Researcher: Which surface does this nanobody cover on its target, a cytoplasmic protein from Agaricomycetes?

Target: MSALTNVALPITKATITVRVIKSFEYRTERSLVLHELDLQKTTVGELKNIAKQAVKSGPGWKAYRNVDLDTLKLYTKAHGAKTSNLIINLDHDDWILGDESKTLAEVGLENETEVSFFNREAYEKYRLNPEIRWDVSG

Starting nanobody: QVQLQESGGGLVQAGGSLRLSCAASGTISIIFFMGWYRQAPGKERELVAGIFIDGTTNYADSVKSRFTISRDNAKNTVYLQMNSLKPEDTAVYYCAALVWNGDLRFYWGQGTQVTVSS

Structure prediction before any mutation:
Amino acid sequence: MSALTNVALPITKATITVRVIKSFEYRTERSLVLHELDLQKTTVGELKNIAKQAVKSGPGWKAYRNVDLDTLKLYTKAHGAKTSNLIINLDHDDWILGDESKTLAEVGLENETEVSFFNREAYEKYRLNPEIRWDVSG
Amino acid sequence: QVQLQESGGGLVQAGGSLRLSCAASGTISIIFFMGWYRQAPGKERELVAGIFIDGTTNYADSVKSRFTISRDNAKNTVYLQMNSLKPEDTAVYYCAALVWNGDLRFYWGQGTQVTVSS
Repeated sequence: MSALTNVALPITKATITVRVIKSFEYRTERSLVLHELDLQKTTVGELKNIAKQAVKSGPGWKAYRNVDLDTLKLYTKAHGAKTSNLIINLDHDDWILGDESKTLAEVGLENETEVSFFNREAYEKYRLNPEIRWDVSG
Repeated sequence: QVQLQESGGGLVQAGGSLRLSCAASGTISIIFFMGWYRQAPGKERELVAGIFIDGTTNYADSVKSRFTISRDNAKNTVYLQMNSLKPEDTAVYYCAALVWNGDLRFYWGQGTQVTVSS
């Protein structure tokens, strides 16, 4: 048995991917993977703080330090449809994790859930005209 | 491997103080966060206090102004000074650390009992 085979991790020792978005129009993003996270004890606000610190101080994140990261949104649910060709799911406004006091389990995270971390103002601008900037800058 | 060793728990009267210590050892490249969680009987584990690599701190509302987290980077050790202890602070206190060694991974200590008598 390999160390990585098929064991569904409990939500108390989950692996979560945070997709940190530098730019919607240039489709720049990088994944931050967190292991052994207790989804029943970690709040949305705490995940934001963890991700901000990893970007601020972690190796290989320099290019992402000029973004005001303020908003988490579910990218996929663990067993939902997944598309690697979208920078962010523009549907499902209810997937924005607005209540920082809720635990990650309460807002629907499971083992291997992916969330996006981004600037809300930039996101809202992108939603209005999702193709315009990278068509122009080409 | 990273190991976390807690110390400093015990029995104390309400209004008293305790100082918890947690030392991290093993293969450690970067520590992004160290902190304390607690779990009382019949309750879920909750964050008490944490300190991030840049020195910023986070506290549960229930312990603000009474507890102070600090660290000694040379020893990879964090401390929790707990003042004005209340019976509701009674719990097992667990040290946790978020460590980068090629991936980001949480590590947990075995816990130390704090009991506050009225």

Modeller: It covers a strand, a neighbouring helix and the loop after that helix. Every structure and verdict on binding here comes from computation rather than experiment. Numbering is sequential along each chain, not by antibody convention.

Researcher: The first mutant has L104K and F106D in the binder's CDR3. What do they replace?

Modeller: L104 touches target L32 and L34, F106 touches target L37 and I50, and both form backbone hydrogen bonds with target H35. The mutant ranks far lower and has no reliable placement. Charges probably suit this greasy patch poorly.

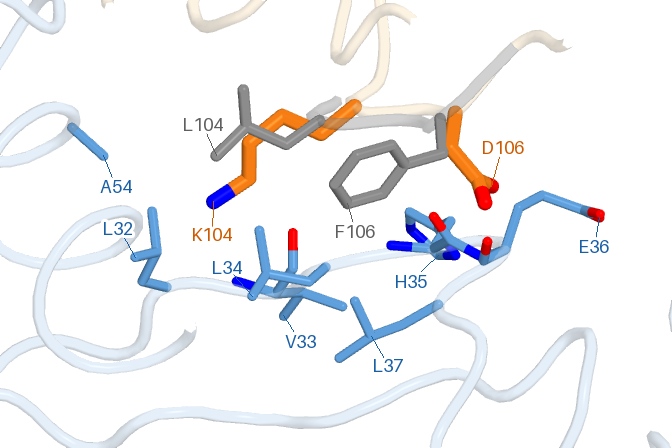
L104K and F106D overlaid on the earlier pose near target L32 to L37, with old side chains gray, new ones orange and target residues blue. Dashes in these pictures mark polar contacts in a single prediction; a bond that most other predictions lack is treated as absent in the text.

Researcher: What about S29E and F32L in CDR1?

Modeller: S29 has no lasting contact, while F32 lies against target Q53, A54, S57 and G58. This pair ranks far higher and becomes the best design so far. Binder L32 keeps Q53 and A54, E29 grazes target P59, and CDR3 gains target L32, V33 and W61, though some other contacts go. The smaller leucine may let the binder settle differently.

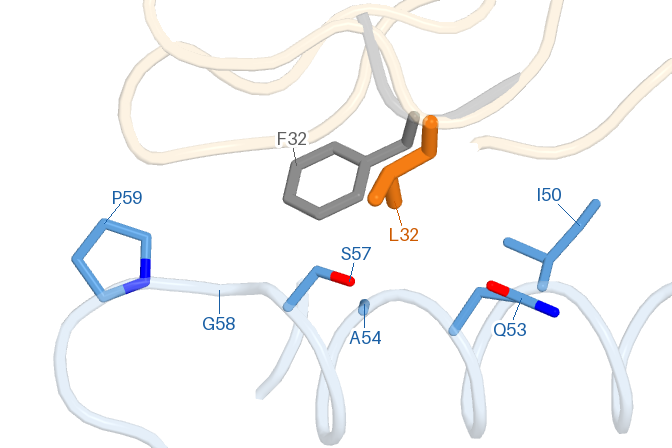
F32L beside target Q53, A54, S57 and G58.

Researcher: And adding R105Y and F106P?

Modeller: R105 touches target H35 and forms a salt bridge with E36; F106 bonds to H35's backbone and touches target E36 and L37. The mutant outperforms its parent in silico, so both swaps stay. Y105 hydrogen-bonds to H35 and P106 rests against E36. Proline cannot donate a backbone hydrogen bond, but may compensate by stiffening the loop.

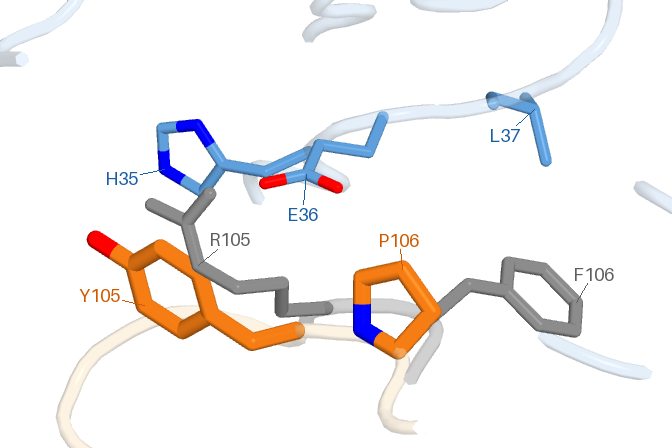
R105Y and F106P beside target H35, E36 and L37.

Researcher: How do F33W, T57A, V99I and W100F fare?

Modeller: Only W100 has steady contacts, with target L32, P59 and W61. The set is predicted to be advantageous and is carried forward. F100 touches target L32, A54, G58 and P59, perhaps fitting closer to the helix, though no single swap can be credited.

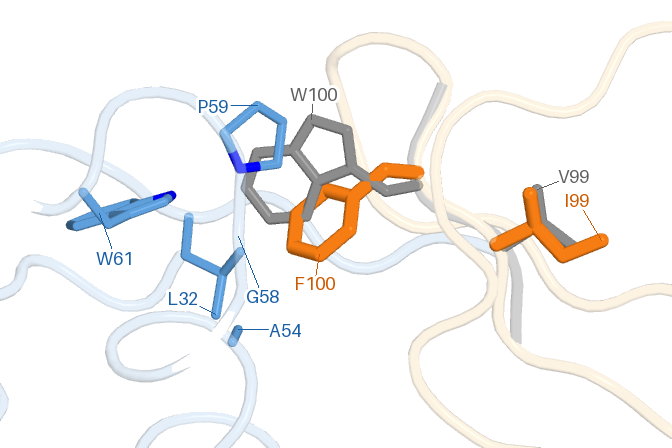
W100F and V99I near target L32, A54, P59 and W61.

Researcher: What of F52K and D54E in CDR2?

Modeller: F52 covers target I50 and Q53; D54 hydrogen-bonds to Q53 and pairs with the charge of target K56. This ranks far below the best design so far. Both replacements merely brush Q53, suggesting that the ring's packing, the salt bridge or both matter.

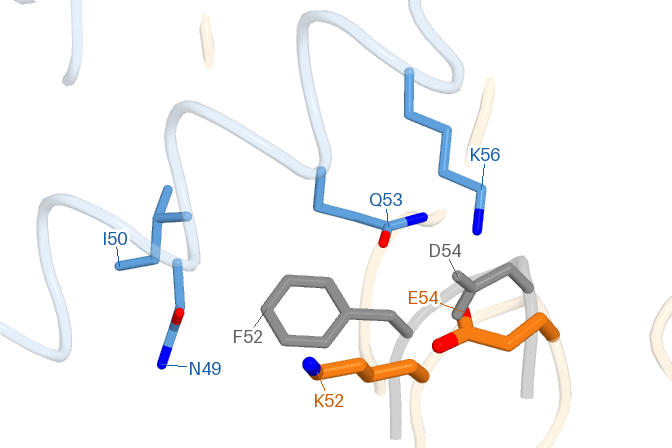
F52K and D54E beside target I50, Q53 and K56.

Researcher: Suppose the swaps are E29I, F52T, D103I and Y105S.

Modeller: On the target, E29 meets P59, F52 the helix, and D103 V33, while D103 and Y105 hydrogen-bond to H35. The mutant underperforms badly in silico. It adopts another pose, where none of the new residues holds a contact, perhaps because several anchors vanish together.

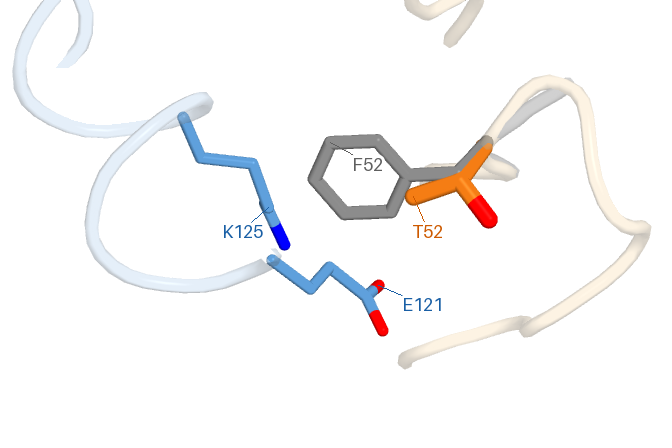
F52T with the old binder overlaid on the new pose, near target E121 and K125.

Researcher: And L32T, D54S, F100W and Y105R?

Modeller: Binder L32 and D54 contact the helix, F100 spans strand, helix and loop, and Y105 holds target H35. The combination is predicted to be severely damaging, and no dependable pose emerges. W100 and R105 were accommodated earlier, so lost helix contacts may contribute.

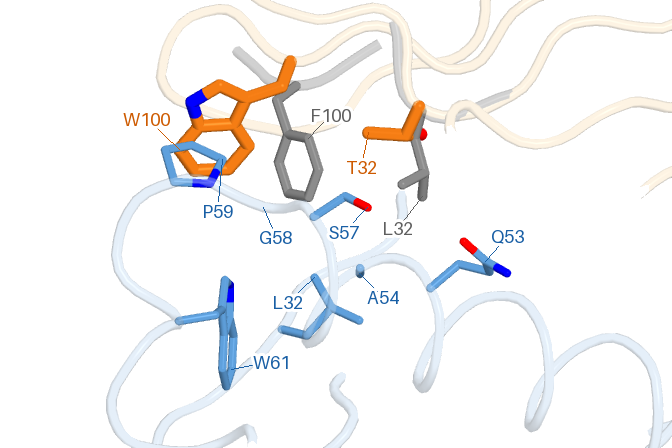
F100W and L32T overlaid on the earlier pose near target Q53, A54, P59 and W61.

Researcher: What happens with F52T and L104I?

Modeller: F52 sits on target I50 and Q53, and L104 on target L32 and L34. The mutant ranks lower. I104 keeps the backbone bonds to target V33 and H35 but loses target L32, and T52 only skims Q53. Thinner hydrophobic packing is the likely cost.

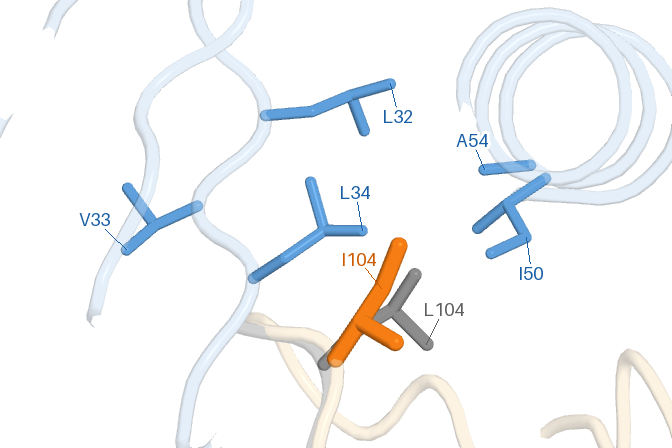
L104I beside target L32, V33 and L34.

Researcher: How about I53R and T56S?

Modeller: I53 just reaches target S57, and T56 grazes target Q53. The swaps are predicted to be tolerated, ranking about level, and are not kept. R53 lies against S57 while S56 remains marginal, so both positions look peripheral.

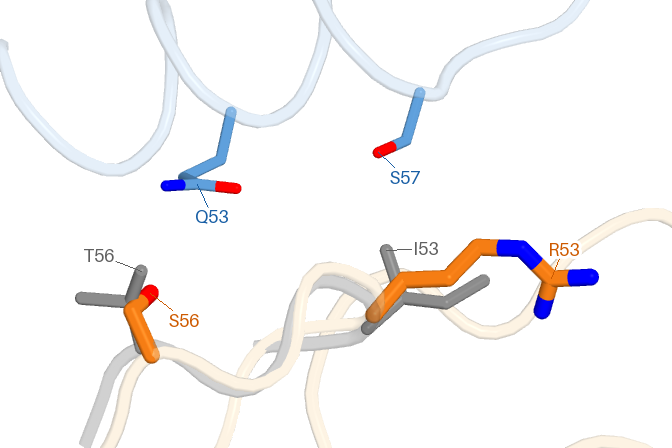
I53R and T56S near target Q53 and S57.

Researcher: And leucines there, with F52L and I53L?

Modeller: F52 contacts target I50 and Q53, with I53 at the edge of target S57. This mutant ranks much lower. Both leucines touch Q53 but neither reaches I50, and binder I30 and F100 lose target P59 and A54 respectively. Hydrophobicity alone apparently cannot replace the ring's shape.

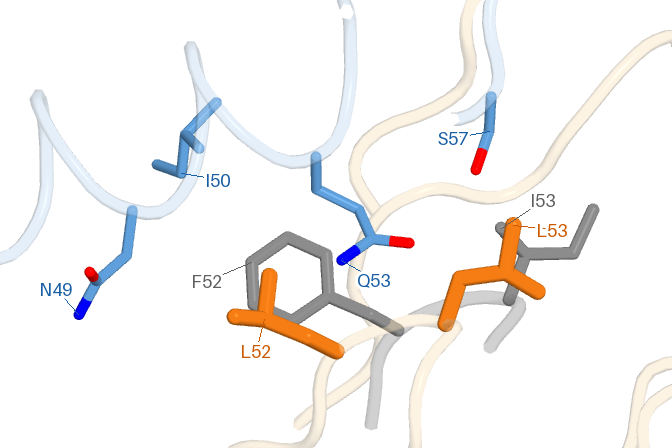
F52L and I53L beside target I50, Q53 and S57.

Researcher: What do L98F and F100Y do?

Modeller: L98 touches target I50, and F100 touches target L32, A54, G58 and P59. In silico, the pair underperforms heavily. F98 adds target L34 and L37, and Y100 hydrogen-bonds to target W61, but it leaves A54 and the salt bridge to target K56 breaks. Extra bulk may displace the binder.

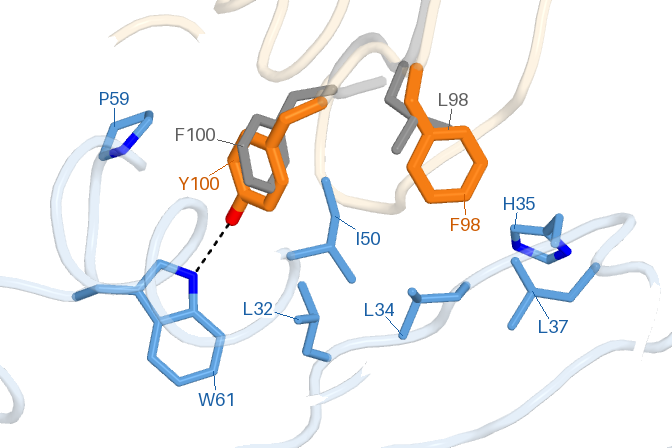
L98F and F100Y among target L34, L37, I50 and W61.

Researcher: What about I30V with L104F?

Modeller: I30 leans on target P59, and L104 on the strand's leucines. The prediction is strongly damaging. V30 scarcely reaches P59, while F104 extends to target A54 and binder F100 loses target A54 and G58. The two rings may compete for space.

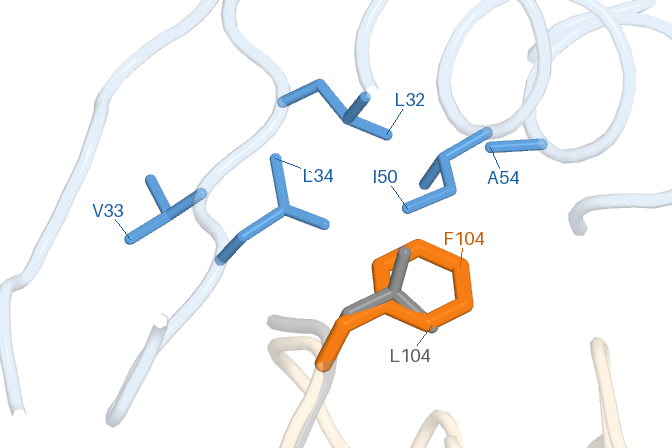
L104F beside target L32, L34 and A54.

Researcher: And F100R with Y105K?

Modeller: F100 occupies the nonpolar patch between target L32 and P59, and Y105 bonds to target H35. The mutant ranks far lower, with no convincing placement. Burying arginine's charge in that patch is a plausible problem.

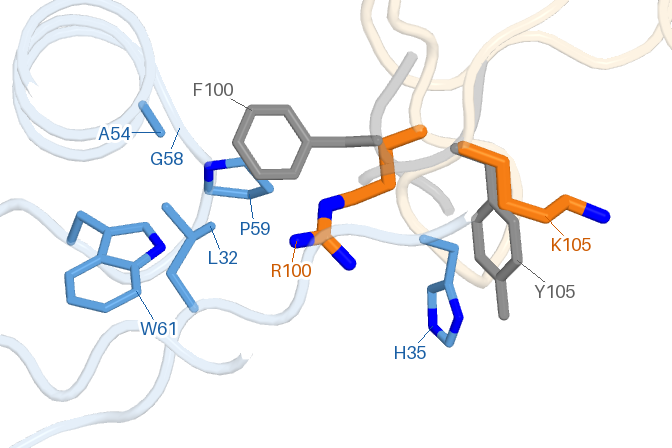
F100R and Y105K overlaid on the earlier pose near target L32, H35 and P59.

Researcher: How do I30W and P106R compare?

Modeller: I30 meets target P59, and P106 meets target E36. The mutant greatly underperforms the best design so far in silico. W30 spreads over target S57, G58 and P59, and R106 makes a backbone bond to target H35, but F100 loses target A54, G58 and P59. Tryptophan may crowd it out.

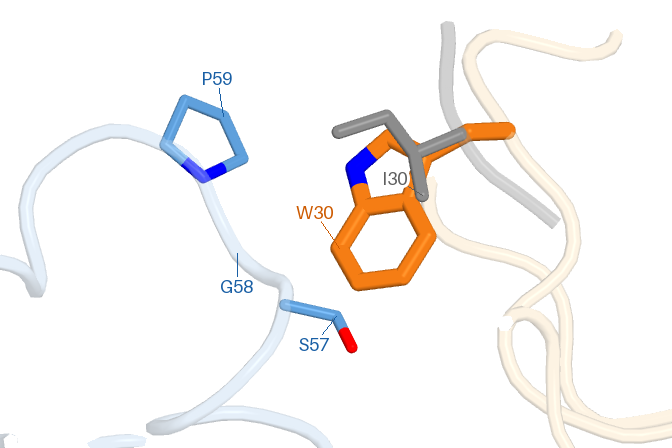
I30W beside target S57, G58 and P59.

Researcher: What follows from D54Y and Y105H?

Modeller: D54 engages target Q53 and K56, and Y105 hydrogen-bonds to target H35. This ranks lower. Y54 touches target K56 and S57 and H105 stays against H35, but their predecessors' hydrogen bonds and salt bridge are gone, which probably explains the drop.

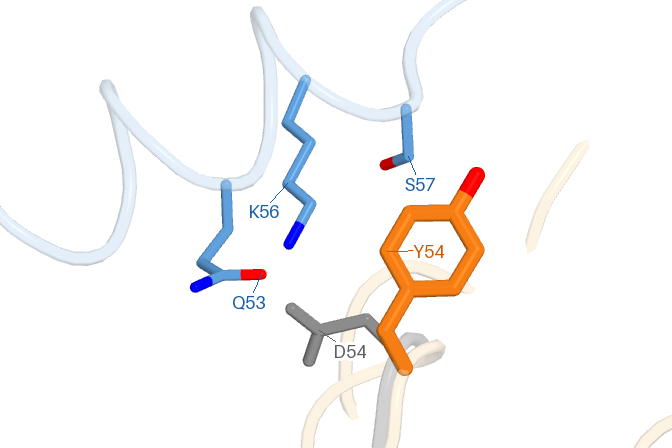
D54Y beside target Q53, K56 and S57.

Researcher: And D54Y paired with I53S instead?

Modeller: D54 has those same polar links, and I53 brushes target S57. This pair is also predicted to be damaging. S53 still brushes S57, Y54 again lacks the links, and binder L104 loses target L32. Together, these mutants suggest that aspartate is preferred.

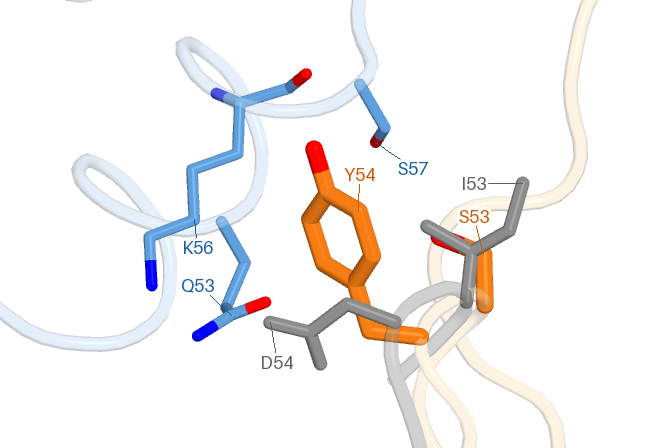
D54Y and I53S near target Q53, K56 and S57.

Researcher: What about E29D and L104R?

Modeller: E29 rests on target P59, and L104 lies along the strand. The mutant ranks far lower and cannot be placed reliably. As with the earlier lysine, a charge among the target's leucines is the likelier culprit.

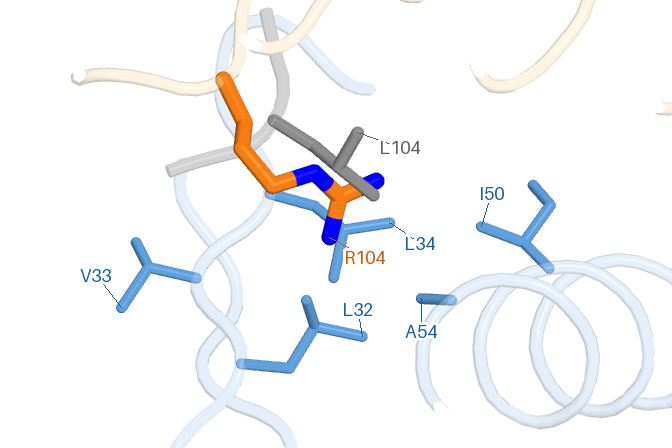
L104R overlaid on the earlier pose near target L32, L34 and I50.

Researcher: And D54S, F100L, D103P and P106V?

Modeller: On the target, D54 holds Q53 and K56, F100 the nonpolar patch, D103 V33 and H35, and P106 E36. The set underperforms sharply in silico. With no trustworthy pose, the contacts cannot show which swap is responsible.

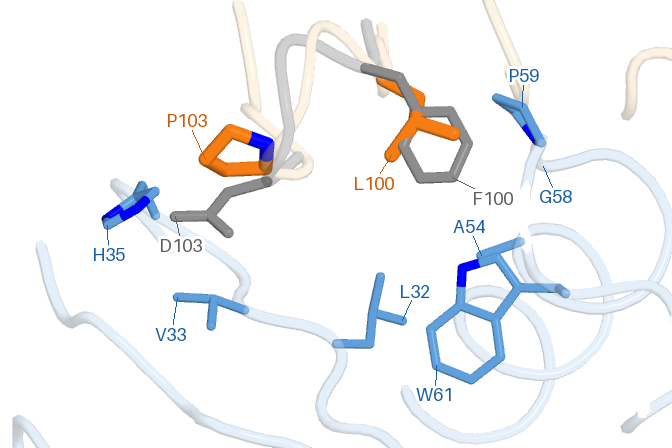
F100L and D103P overlaid on the earlier pose near target V33, H35, A54 and P59.

Researcher: Which design is best overall?

Modeller: The one carrying S29E, F32L, F33W, T57A, V99I, W100F, R105Y and F106P. It ranks far above the start, with a confidently predicted interface.

Final nanobody: QVQLQESGGGLVQAGGSLRLSCAASGTIEIILWMGWYRQAPGKERELVAGIFIDGTANYADSVKSRFTISRDNAKNTVYLQMNSLKPEDTAVYYCAALIFNGDLYPYWGQGTQVTVSS

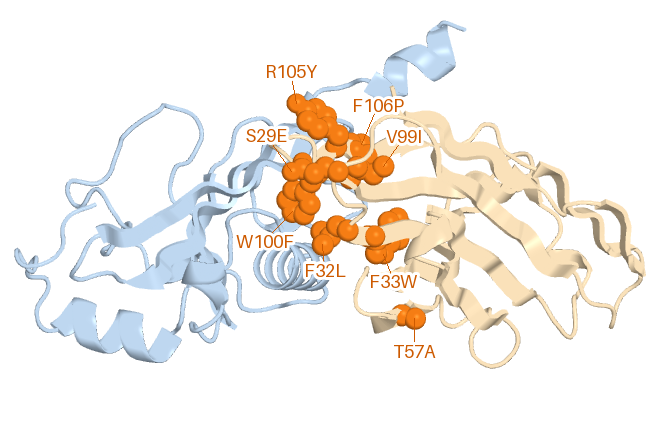
The final complex, with the target pale blue, the binder pale orange and side chains changed from the start as orange spheres.

Researcher: So what does this target want from a binder?

Modeller: The predictions favor a CDR3 that pairs with the strand. Binder L104 bonds to the backbone of target V33 and H35 while covering target L32 and L34, binder D103 and Y105 hydrogen-bond to H35, and proline follows at 106. Nonpolar side chains of the appropriate size cover the rest: binder F100 between strand, helix and loop, F52 and L98 over target I50, binder L32 against the helix, and I30 on target P59. Binder D54 supplies a short acid for target Q53 and K56.

Because the swaps come in groups, these preferences are inferences. The predictions disfavor charge at binder positions 100 and 104, removing the ring at 52 or the aspartate at 54, and extra bulk at 30, 98 or 104, where new contacts come with the loss of existing ones.